The target is a type II toxin-antitoxin system MqsR family toxin.

Target sequence: MHHAQPWQVILFLMLFKEFTQNNFKFVKRDKSLDSIARLGITLKQAKQEILGLTFEHYCRGPVPDTSKGGELWEFGKRIAGKEIFIRLKVVLQHKMAKCQSFHVAEKPLQYPYKGGGK

Starting binder sequence: NFEEFDDEMFDVLAELQEALEKLKKYDPEKAQKFQKLSVKAFEIYQASISKISSSDSDDDDDDDDSFFSEIISEFFEEFKNIIRRIKREIKKL

Backbone model:
């Protein structure tokens, strides 16, 4: 099981959040759009929930994106009473922050650093 | 020792975040500038690590561990320098 260290998660989130200021892409998969509709939120509100992530929301990663290359970082967060699975990527060449997945978790998620981990 | 490094880096990042929050209370524009410098340092680190990881070397190469250690050490020192600069700005207030 591949886990980044807490400091690596913090740095990923700092980089991701900086890139969202000028180049944020939400990938509009059916599963993500369906989940956003079920939550009763907008894409702008989903972005705000992503900007609220901390290292305690980390679940797993980086893991390879086998389809498009690069690496995916996986998080979980309770939003409007539902546990939401979030997969994030940075594309350094374009200074782009991408939300690859944002949907209701199909299984309970594990949070290795919840409670202030190291 | 990698475990000691991970703990030190976590502590350095906690110190950075604390210093940025303190500066933000008095000078949010300057705090944002240092936030961007911190992110730039990490971006450079990631680019450096990506180059080494994508190397065409087929060998199990001990030099790779030395390069990773050197890159990580330089990155660590850059964050310490940014923290020192933030503290100097806070002292002016």
């Amino acid at each position: 099981m591949h886990h980044a260290q807490p400091w690596q998660v913090i740095l990923f989130l700092m980089l991701f959040k900086e890139f969202t200021q000028n180049n944020f892409k939400f990938v509009k998969r059916d599963k993500s759009l369906d989940s956003i509709a079920r939550l009763g939120i907008t894409l702008k509100q989903a972005k705000q929930e992503i900007l609220g992530l901390t290292f305690e929301h980390y679940c797993r990663g980086p893991v390879p994106d086998t389809s498009k290359g690069g690496e995916l970082w996986e998080f979980g967060k309770r939003i409007a009473g539902k546990e939401i699975f979030i997969r994030l990527k940075v594309v350094l060449q374009h200074k782009m922050a991408k939300c690859q997945s944002f949907h209701v978790a199909e299984k309970p998620l594990q949070y290795p650093y919840k409670g202030g981990g190291k | 020792n990698f475990e000691e490094f991970d703990d030190e880096m976590f502590d350095v990042l906690a110190e950075l975040q604390e210093a940025l929050e303190k500066l933000k209370k008095y000078d949010p524009e300057k705090a944002q500038k240092f936030q961007k410098l911190s992110v730039k340092a990490f971006e450079i680190y990631q680019a450096s690590i990506s180059k080494i990881s994508s190397s065409d070397s087929d060998d199990d190469d001990d030099d790779d561990d030395s390069f990773f250690s050197e890159i990580i050490s330089e990155f660590f020192e850059e964050f310490k320098n940014i923290i020192r600069r933030i503290k100097r700005e806070i002292k002016k207030l």

All structures here are computer models, and every effect on binding is predicted from them, not measured.

What happens when the starting binder, the first template, takes the swaps E43Q and F75A? Its Glu43, on helix 2, touches target Leu15 and forms a salt bridge with target Lys95, while its Phe75, on helix 3, rests against target Leu11.

Prediction: The pair ranks worse and is dropped. The variant has no reliable pose. Losing either a charge pair or nonpolar surface could be responsible.

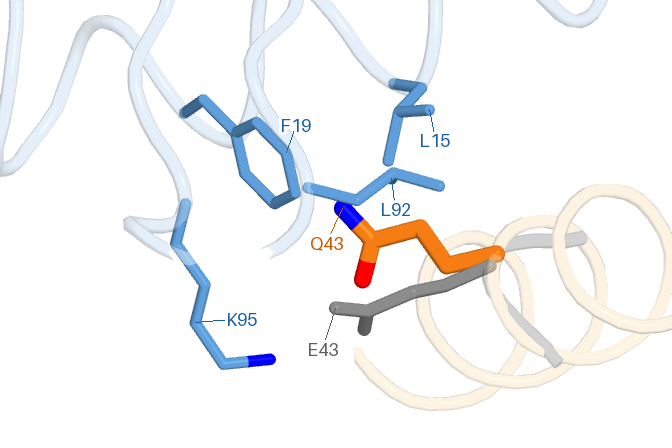
E43Q, overlaid on the earlier pose near target Leu15, Phe19, Leu92 and Lys95, with the old side chain gray, the new one orange and target residues blue. In every panel, a dashed line is a polar contact in that particular model; some don't hold up in repeat predictions, and the text doesn't count them.

How does F10W fare on helix 1, where binder Phe10 sits against target Pro6, Ile10, Phe55 and Lys118?

Prediction: Predicted binding is weaker, so Phe10 stays. The binder's placement becomes uncertain, perhaps because the larger double ring fits poorly among these neighbors.

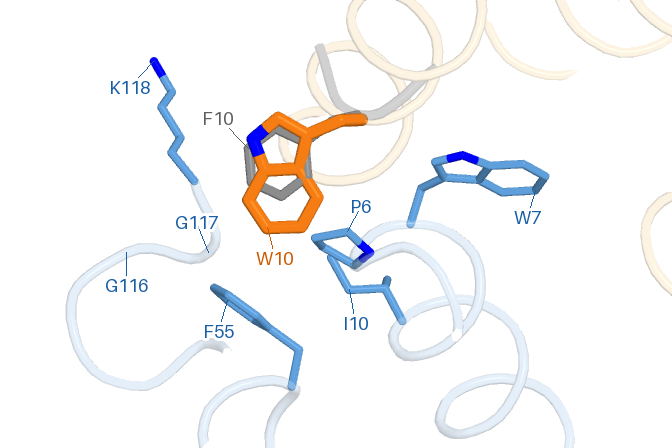
F10W with target residues including Pro6, Ile10, Phe55 and Lys118.

What about L13Y together with F42M? Binder Leu13, on helix 1, contacts target Trp7, Ile10 and Leu11, and binder Phe42, on helix 2, contacts target Leu11 and Leu15.

Prediction: The calculation disfavors the pair, leaving the template unchanged. No dependable pose emerges. Tyrosine may crowd position 13, or methionine may cover the leucines less well than a ring, but this step cannot separate the two.

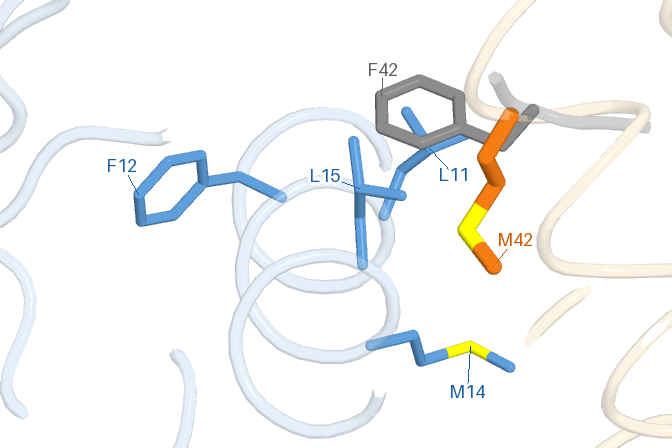
F42M beside target Leu11, Phe12, Met14 and Leu15.

Binder Tyr45, on helix 2, only grazes target Trp7. What does Y45S do?

Prediction: It ranks worse, and tyrosine is retained. The pose is uncertain, and so faint a contact explains little. The ring may help support the binder's own fold.

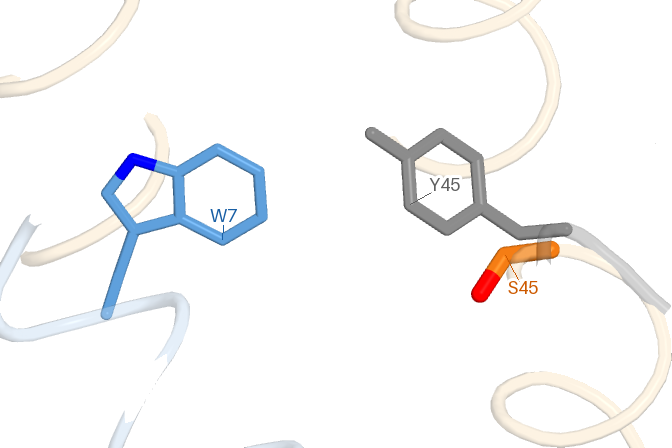
Y45S, overlaid on the earlier pose, near target Trp7.

What follows from L16K on helix 1, where binder Leu16 lightly brushes target Met14?

Prediction: The swap is predicted to be harmful and is set aside. The variant cannot be placed reliably. A charge may be unwelcome so near a nonpolar methionine.

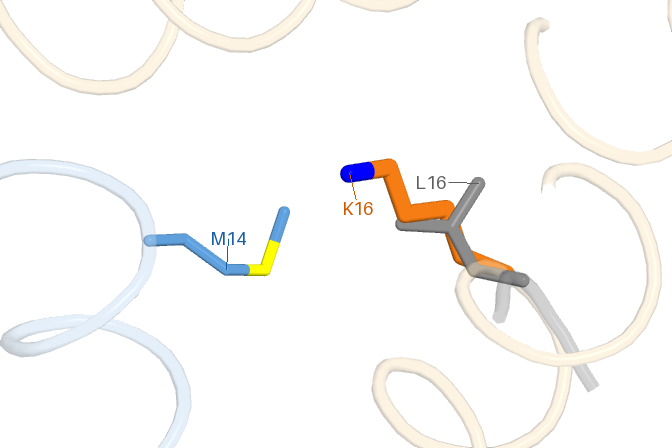
L16K, overlaid on the earlier pose, near target Met14.

How does L13A fare, shortening the binder side chain that meets target Trp7, Ile10 and Leu11?

Prediction: It comes out ahead and becomes the template. Ala13 still touches target Trp7 and Ile10. Binder Leu16 and Leu20 now reach target Met14, and binder Gln35 hydrogen-bonds to target Glu18. A small residue may let the helices settle closer, which would also fit the setback with the pair containing L13Y.

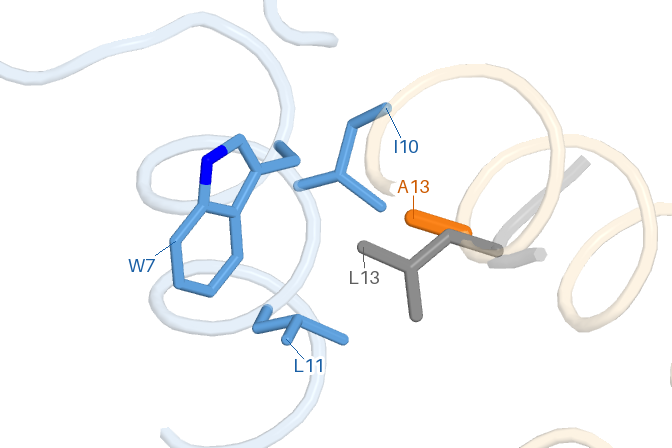
L13A facing target Trp7, Ile10 and Leu11.

Binder Asp6, on helix 1, lies against target Gln5 and Trp7 and hydrogen-bonds to the latter. What if D6K reverses its charge?

Prediction: Predicted binding weakens, and the template stands. There is no trustworthy pose to inspect, but lysine is long and its side chain cannot accept a hydrogen bond, so the link to target Trp7 may suffer.

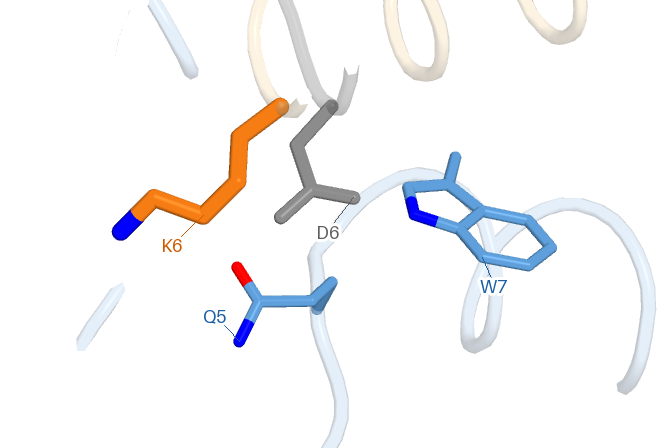
D6K next to target Gln5 and Trp7.

What comes of D59P in a binder loop, where Asp59 has no lasting contact with the target?

Prediction: The ranking is about the same, and the swap is not kept. Proline makes no steady contact either, so stiffening this spot probably matters little to the interface.

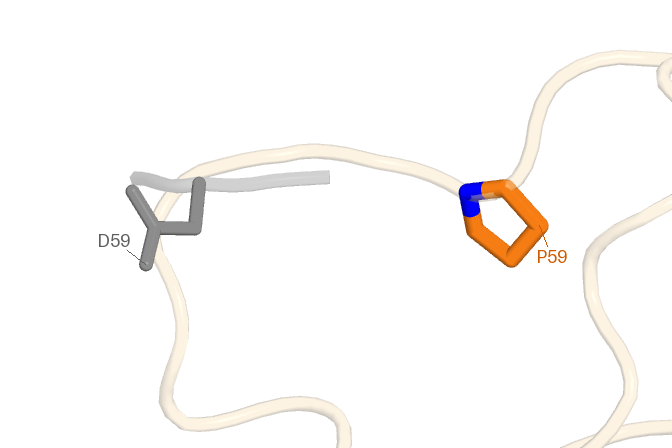
D59P, with the old binder overlaid on the new pose and no target residue close enough to draw.

And S54A, at a helix 2 serine that likewise has no regular partner on the target?

Prediction: The swap is predicted to be harmless but is not adopted. Ala54 also finds no partner. Binder Lys36 shifts from simple contact with target Glu18 to a salt bridge, with no evident net benefit.

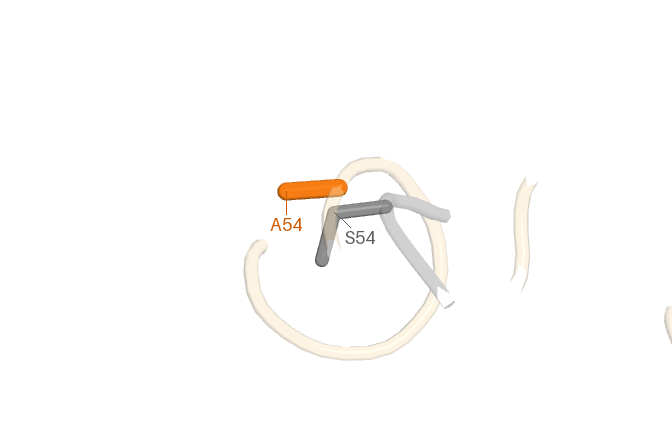
S54A, with no target residue near enough to show.

What does F42Y do by adding a hydroxyl to the binder ring that covers target Leu11 and Leu15?

Prediction: The calculation favors it, and it joins the template. Tyr42 keeps both leucine contacts. Binder Lys36 forms a salt bridge with target Glu18, and binder Ser38 takes over from Leu16 and Leu20 against target Met14. The hydroxyl may shift how helix 2 sits while the ring preserves the nonpolar fit.

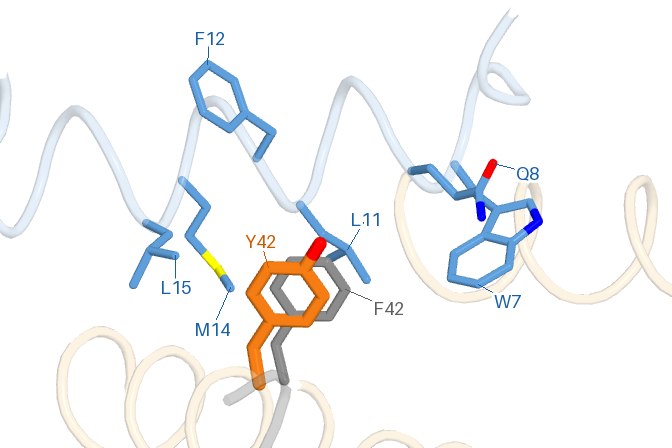
F42Y among target residues including Leu11, Met14 and Leu15.

Binder Glu3, early in helix 1, makes no consistent target contact. How does E3R compare?

Prediction: It comes out about level, so Glu3 remains. Arginine gains no steady contact, suggesting that the sign of the charge here matters little.

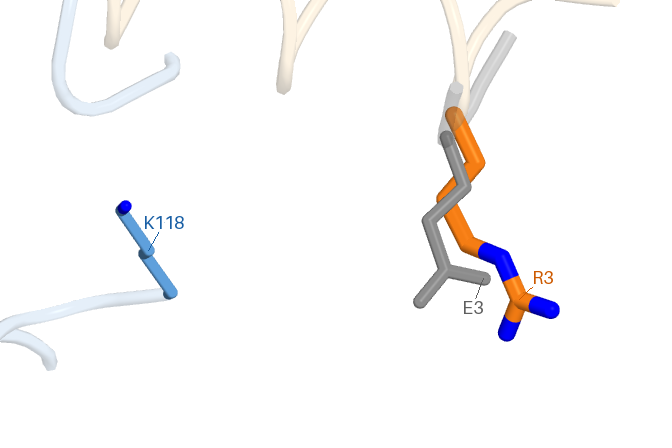
E3R with target Lys118.

What happens with K36Y and E43G, both on helix 2? Binder Lys36 pairs with target Glu18, while binder Glu43 pairs with target Lys95 and lies against target Leu15 and Phe19.

Prediction: The variant falls far behind and is discarded. Tyr36 scarcely reaches target Glu18, and Gly43 holds no steady contact. Binder Gln17, Ser38 and Tyr42 lose target Ile10, Met14 and Leu15, respectively, although binder Leu16 and Leu20 regain target Met14 and binder Tyr45 meets target Trp7. Losing both salt bridges is a likely cause, and glycine may loosen the helix, but neither swap is isolated.

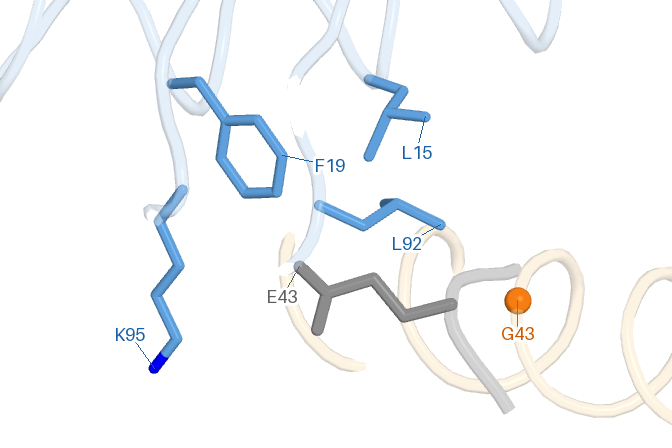
E43G near target Leu15, Phe19, Leu92 and Lys95.

What is the effect of D7N on helix 1, where binder Asp7 just skims target Lys118?

Prediction: Predicted binding is stronger, and the swap is carried forward. Asn7 touches that lysine just as faintly, so the contacts do not explain the gain from removing this charge.

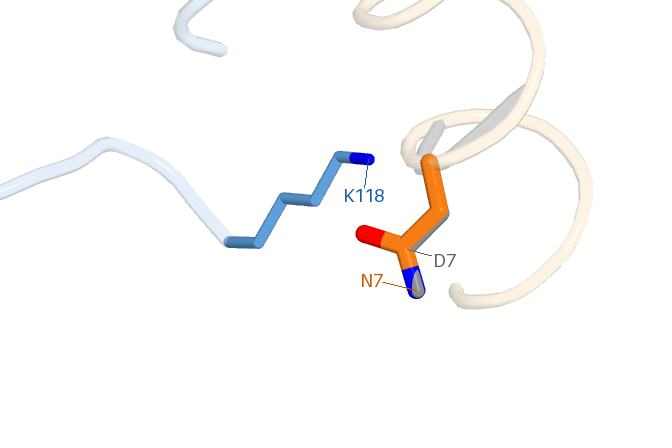
D7N beside target Lys118.

How do D6N and F76L fare together? Binder Asp6 touches target Gln5 and Trp7, with a hydrogen bond to Trp7, while binder Phe76, on helix 3, has no stable target contact.

Prediction: The pair ranks about the same and is not kept. Asn6 preserves the hydrogen bond and the target Gln5 contact but packs less against target Trp7, and Leu76 stays out of the interface. Binder Leu16 and Leu20 replace Ser38 against target Met14, while binder Gln17 and Glu43 lose target Ile10 and Phe19, respectively. These shifts may offset one another.

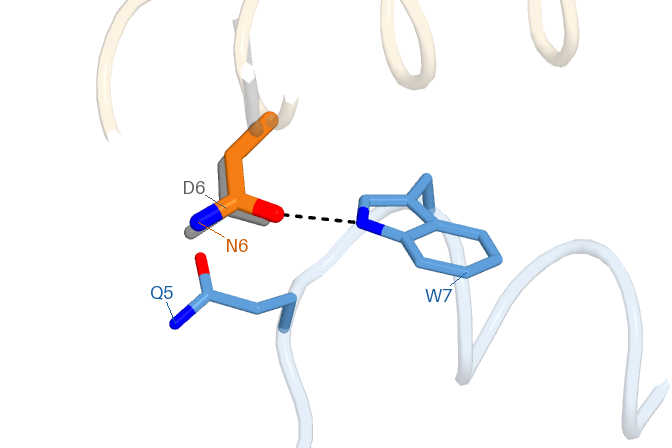
D6N with target Gln5 and Trp7.

What if F10I puts a branched side chain where binder Phe10 meets target Pro6, Ile10, Phe55 and Lys118?

Prediction: The calculation strongly disfavors it, and Phe10 stays. No convincing pose is found. Since tryptophan also ranks worse, this site seems to need the size and flat shape of phenylalanine, beyond mere hydrophobicity.

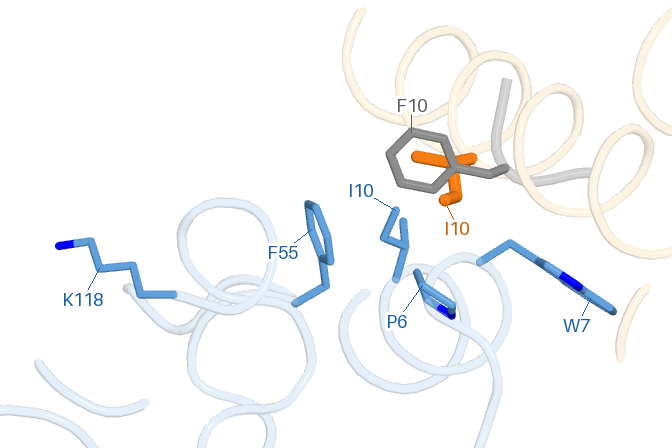
F10I amid target Pro6, Trp7, Ile10, Phe55 and Lys118.

Binder Asp11, on helix 1, forms a salt bridge with target Lys118. What does D11P bring?

Prediction: It comes out behind and is dropped. Pro11 has no steady target contact. Binder Glu43 loses target Phe19, and target Met14 trades binder Ser38 for Leu16 and Leu20. Besides removing the bridge, proline lacks a backbone amide hydrogen and may distort the helix beside binder Phe10.

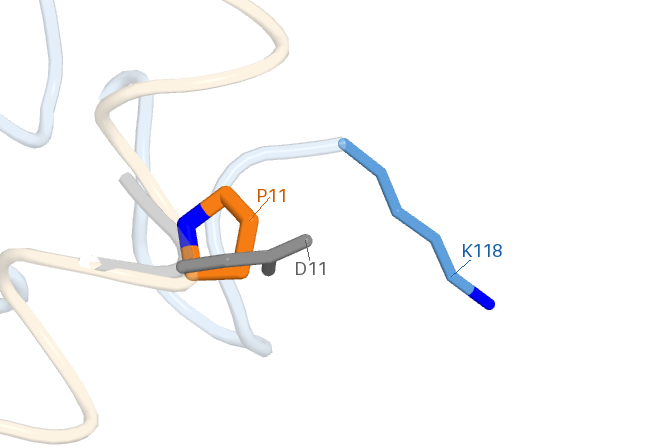
D11P near target Lys118.

What about D6N paired with A47Q? Binder Asp6 contacts target Gln5 and Trp7, whereas binder Ala47, on helix 2, has no persistent target contact.

Prediction: The pair ranks better, and both swaps enter the template. Asn6 keeps both contacts and the hydrogen bond to target Trp7, while Gln47 adds none. The contacts leave the gain unexplained, and with neither swap tested alone, neither can take the credit.

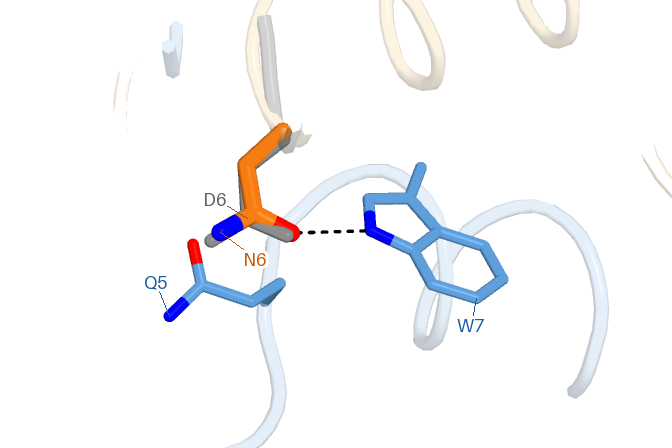
D6N alongside target Gln5 and Trp7.

How does Q17N fare on helix 1, where binder Gln17 leans on target Ile10?

Prediction: The swap is predicted to be harmful, so glutamine remains. Asn17 loses the contact. It carries the same amide on a chain one carbon shorter, which suggests that reach matters here.

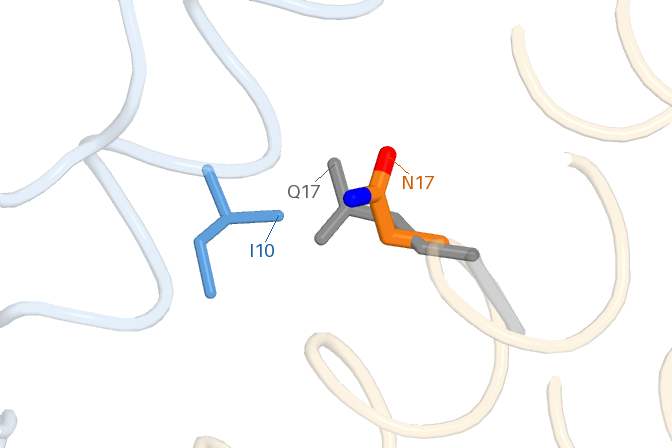
Q17N near target Ile10.

Binder Gln46, on helix 2, makes only glancing contact with target Leu92. What does Q46L do?

Prediction: It is predicted to be helpful and is kept. Leu46 nestles against target Leu92, probably burying nonpolar surface better than a polar amide can.

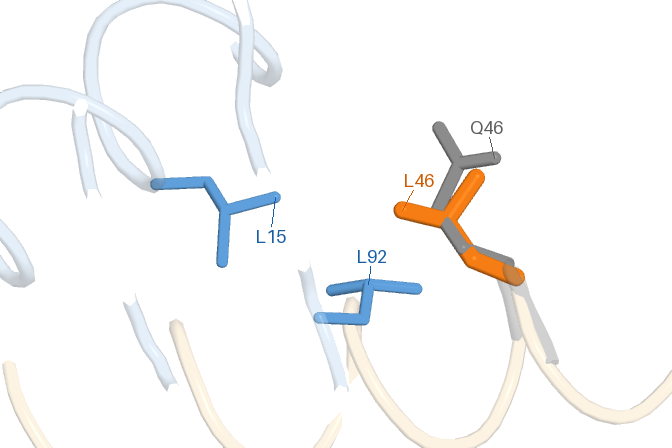
Q46L beside target Leu15 and Leu92.

The best design overall carries D6N, D7N, L13A, F42Y, Q46L and A47Q. It ranks far better than the start, and its interface is predicted with confidence.

Final binder sequence: NFEEFNNEMFDVAAELQEALEKLKKYDPEKAQKFQKLSVKAYEIYLQSISKISSSDSDDDDDDDDSFFSEIISEFFEEFKNIIRRIKREIKKL

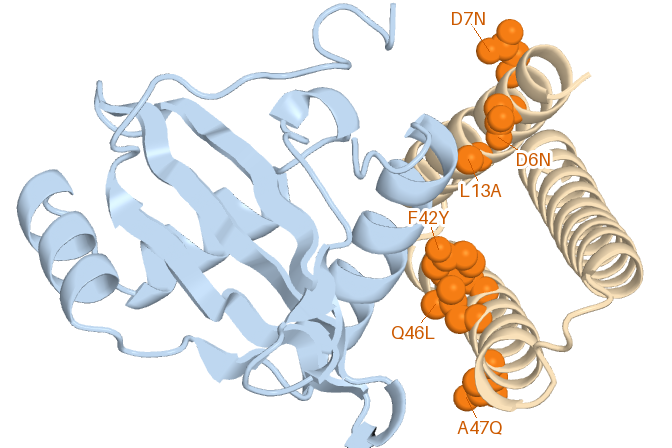
The whole final complex, with the target pale blue, the binder pale orange and side chains that differ from the start as orange spheres.

The predictions favor a binder that covers the target's nonpolar helical face with carefully sized side chains. On helix 1, that means phenylalanine at 10 against target Pro6, Ile10 and Phe55, a small alanine at 13, and glutamine at 17 to reach target Ile10. Binder Met9 and a short hydrogen-bonding residue at 6 engage target Trp7. On helix 2, the calculations prefer tyrosine at 42 over target Leu11 and Leu15, and leucine at 46 against target Leu92. Binder Ser38 and Val39 cover target Met14, and binder Phe75 and Phe79 meet target Leu11.

Around this patch, the favored model pairs binder Lys36 with target Glu18 and binder Glu43 with target Lys95, while binder Gln32 and Gln35 hydrogen-bond to target Gln21 and Glu18, respectively. The predictions argue against removing those salt bridges together, and against lysine at binder positions 6 or 16, tryptophan or isoleucine at 10, proline at 11, asparagine at 17 and serine at 45.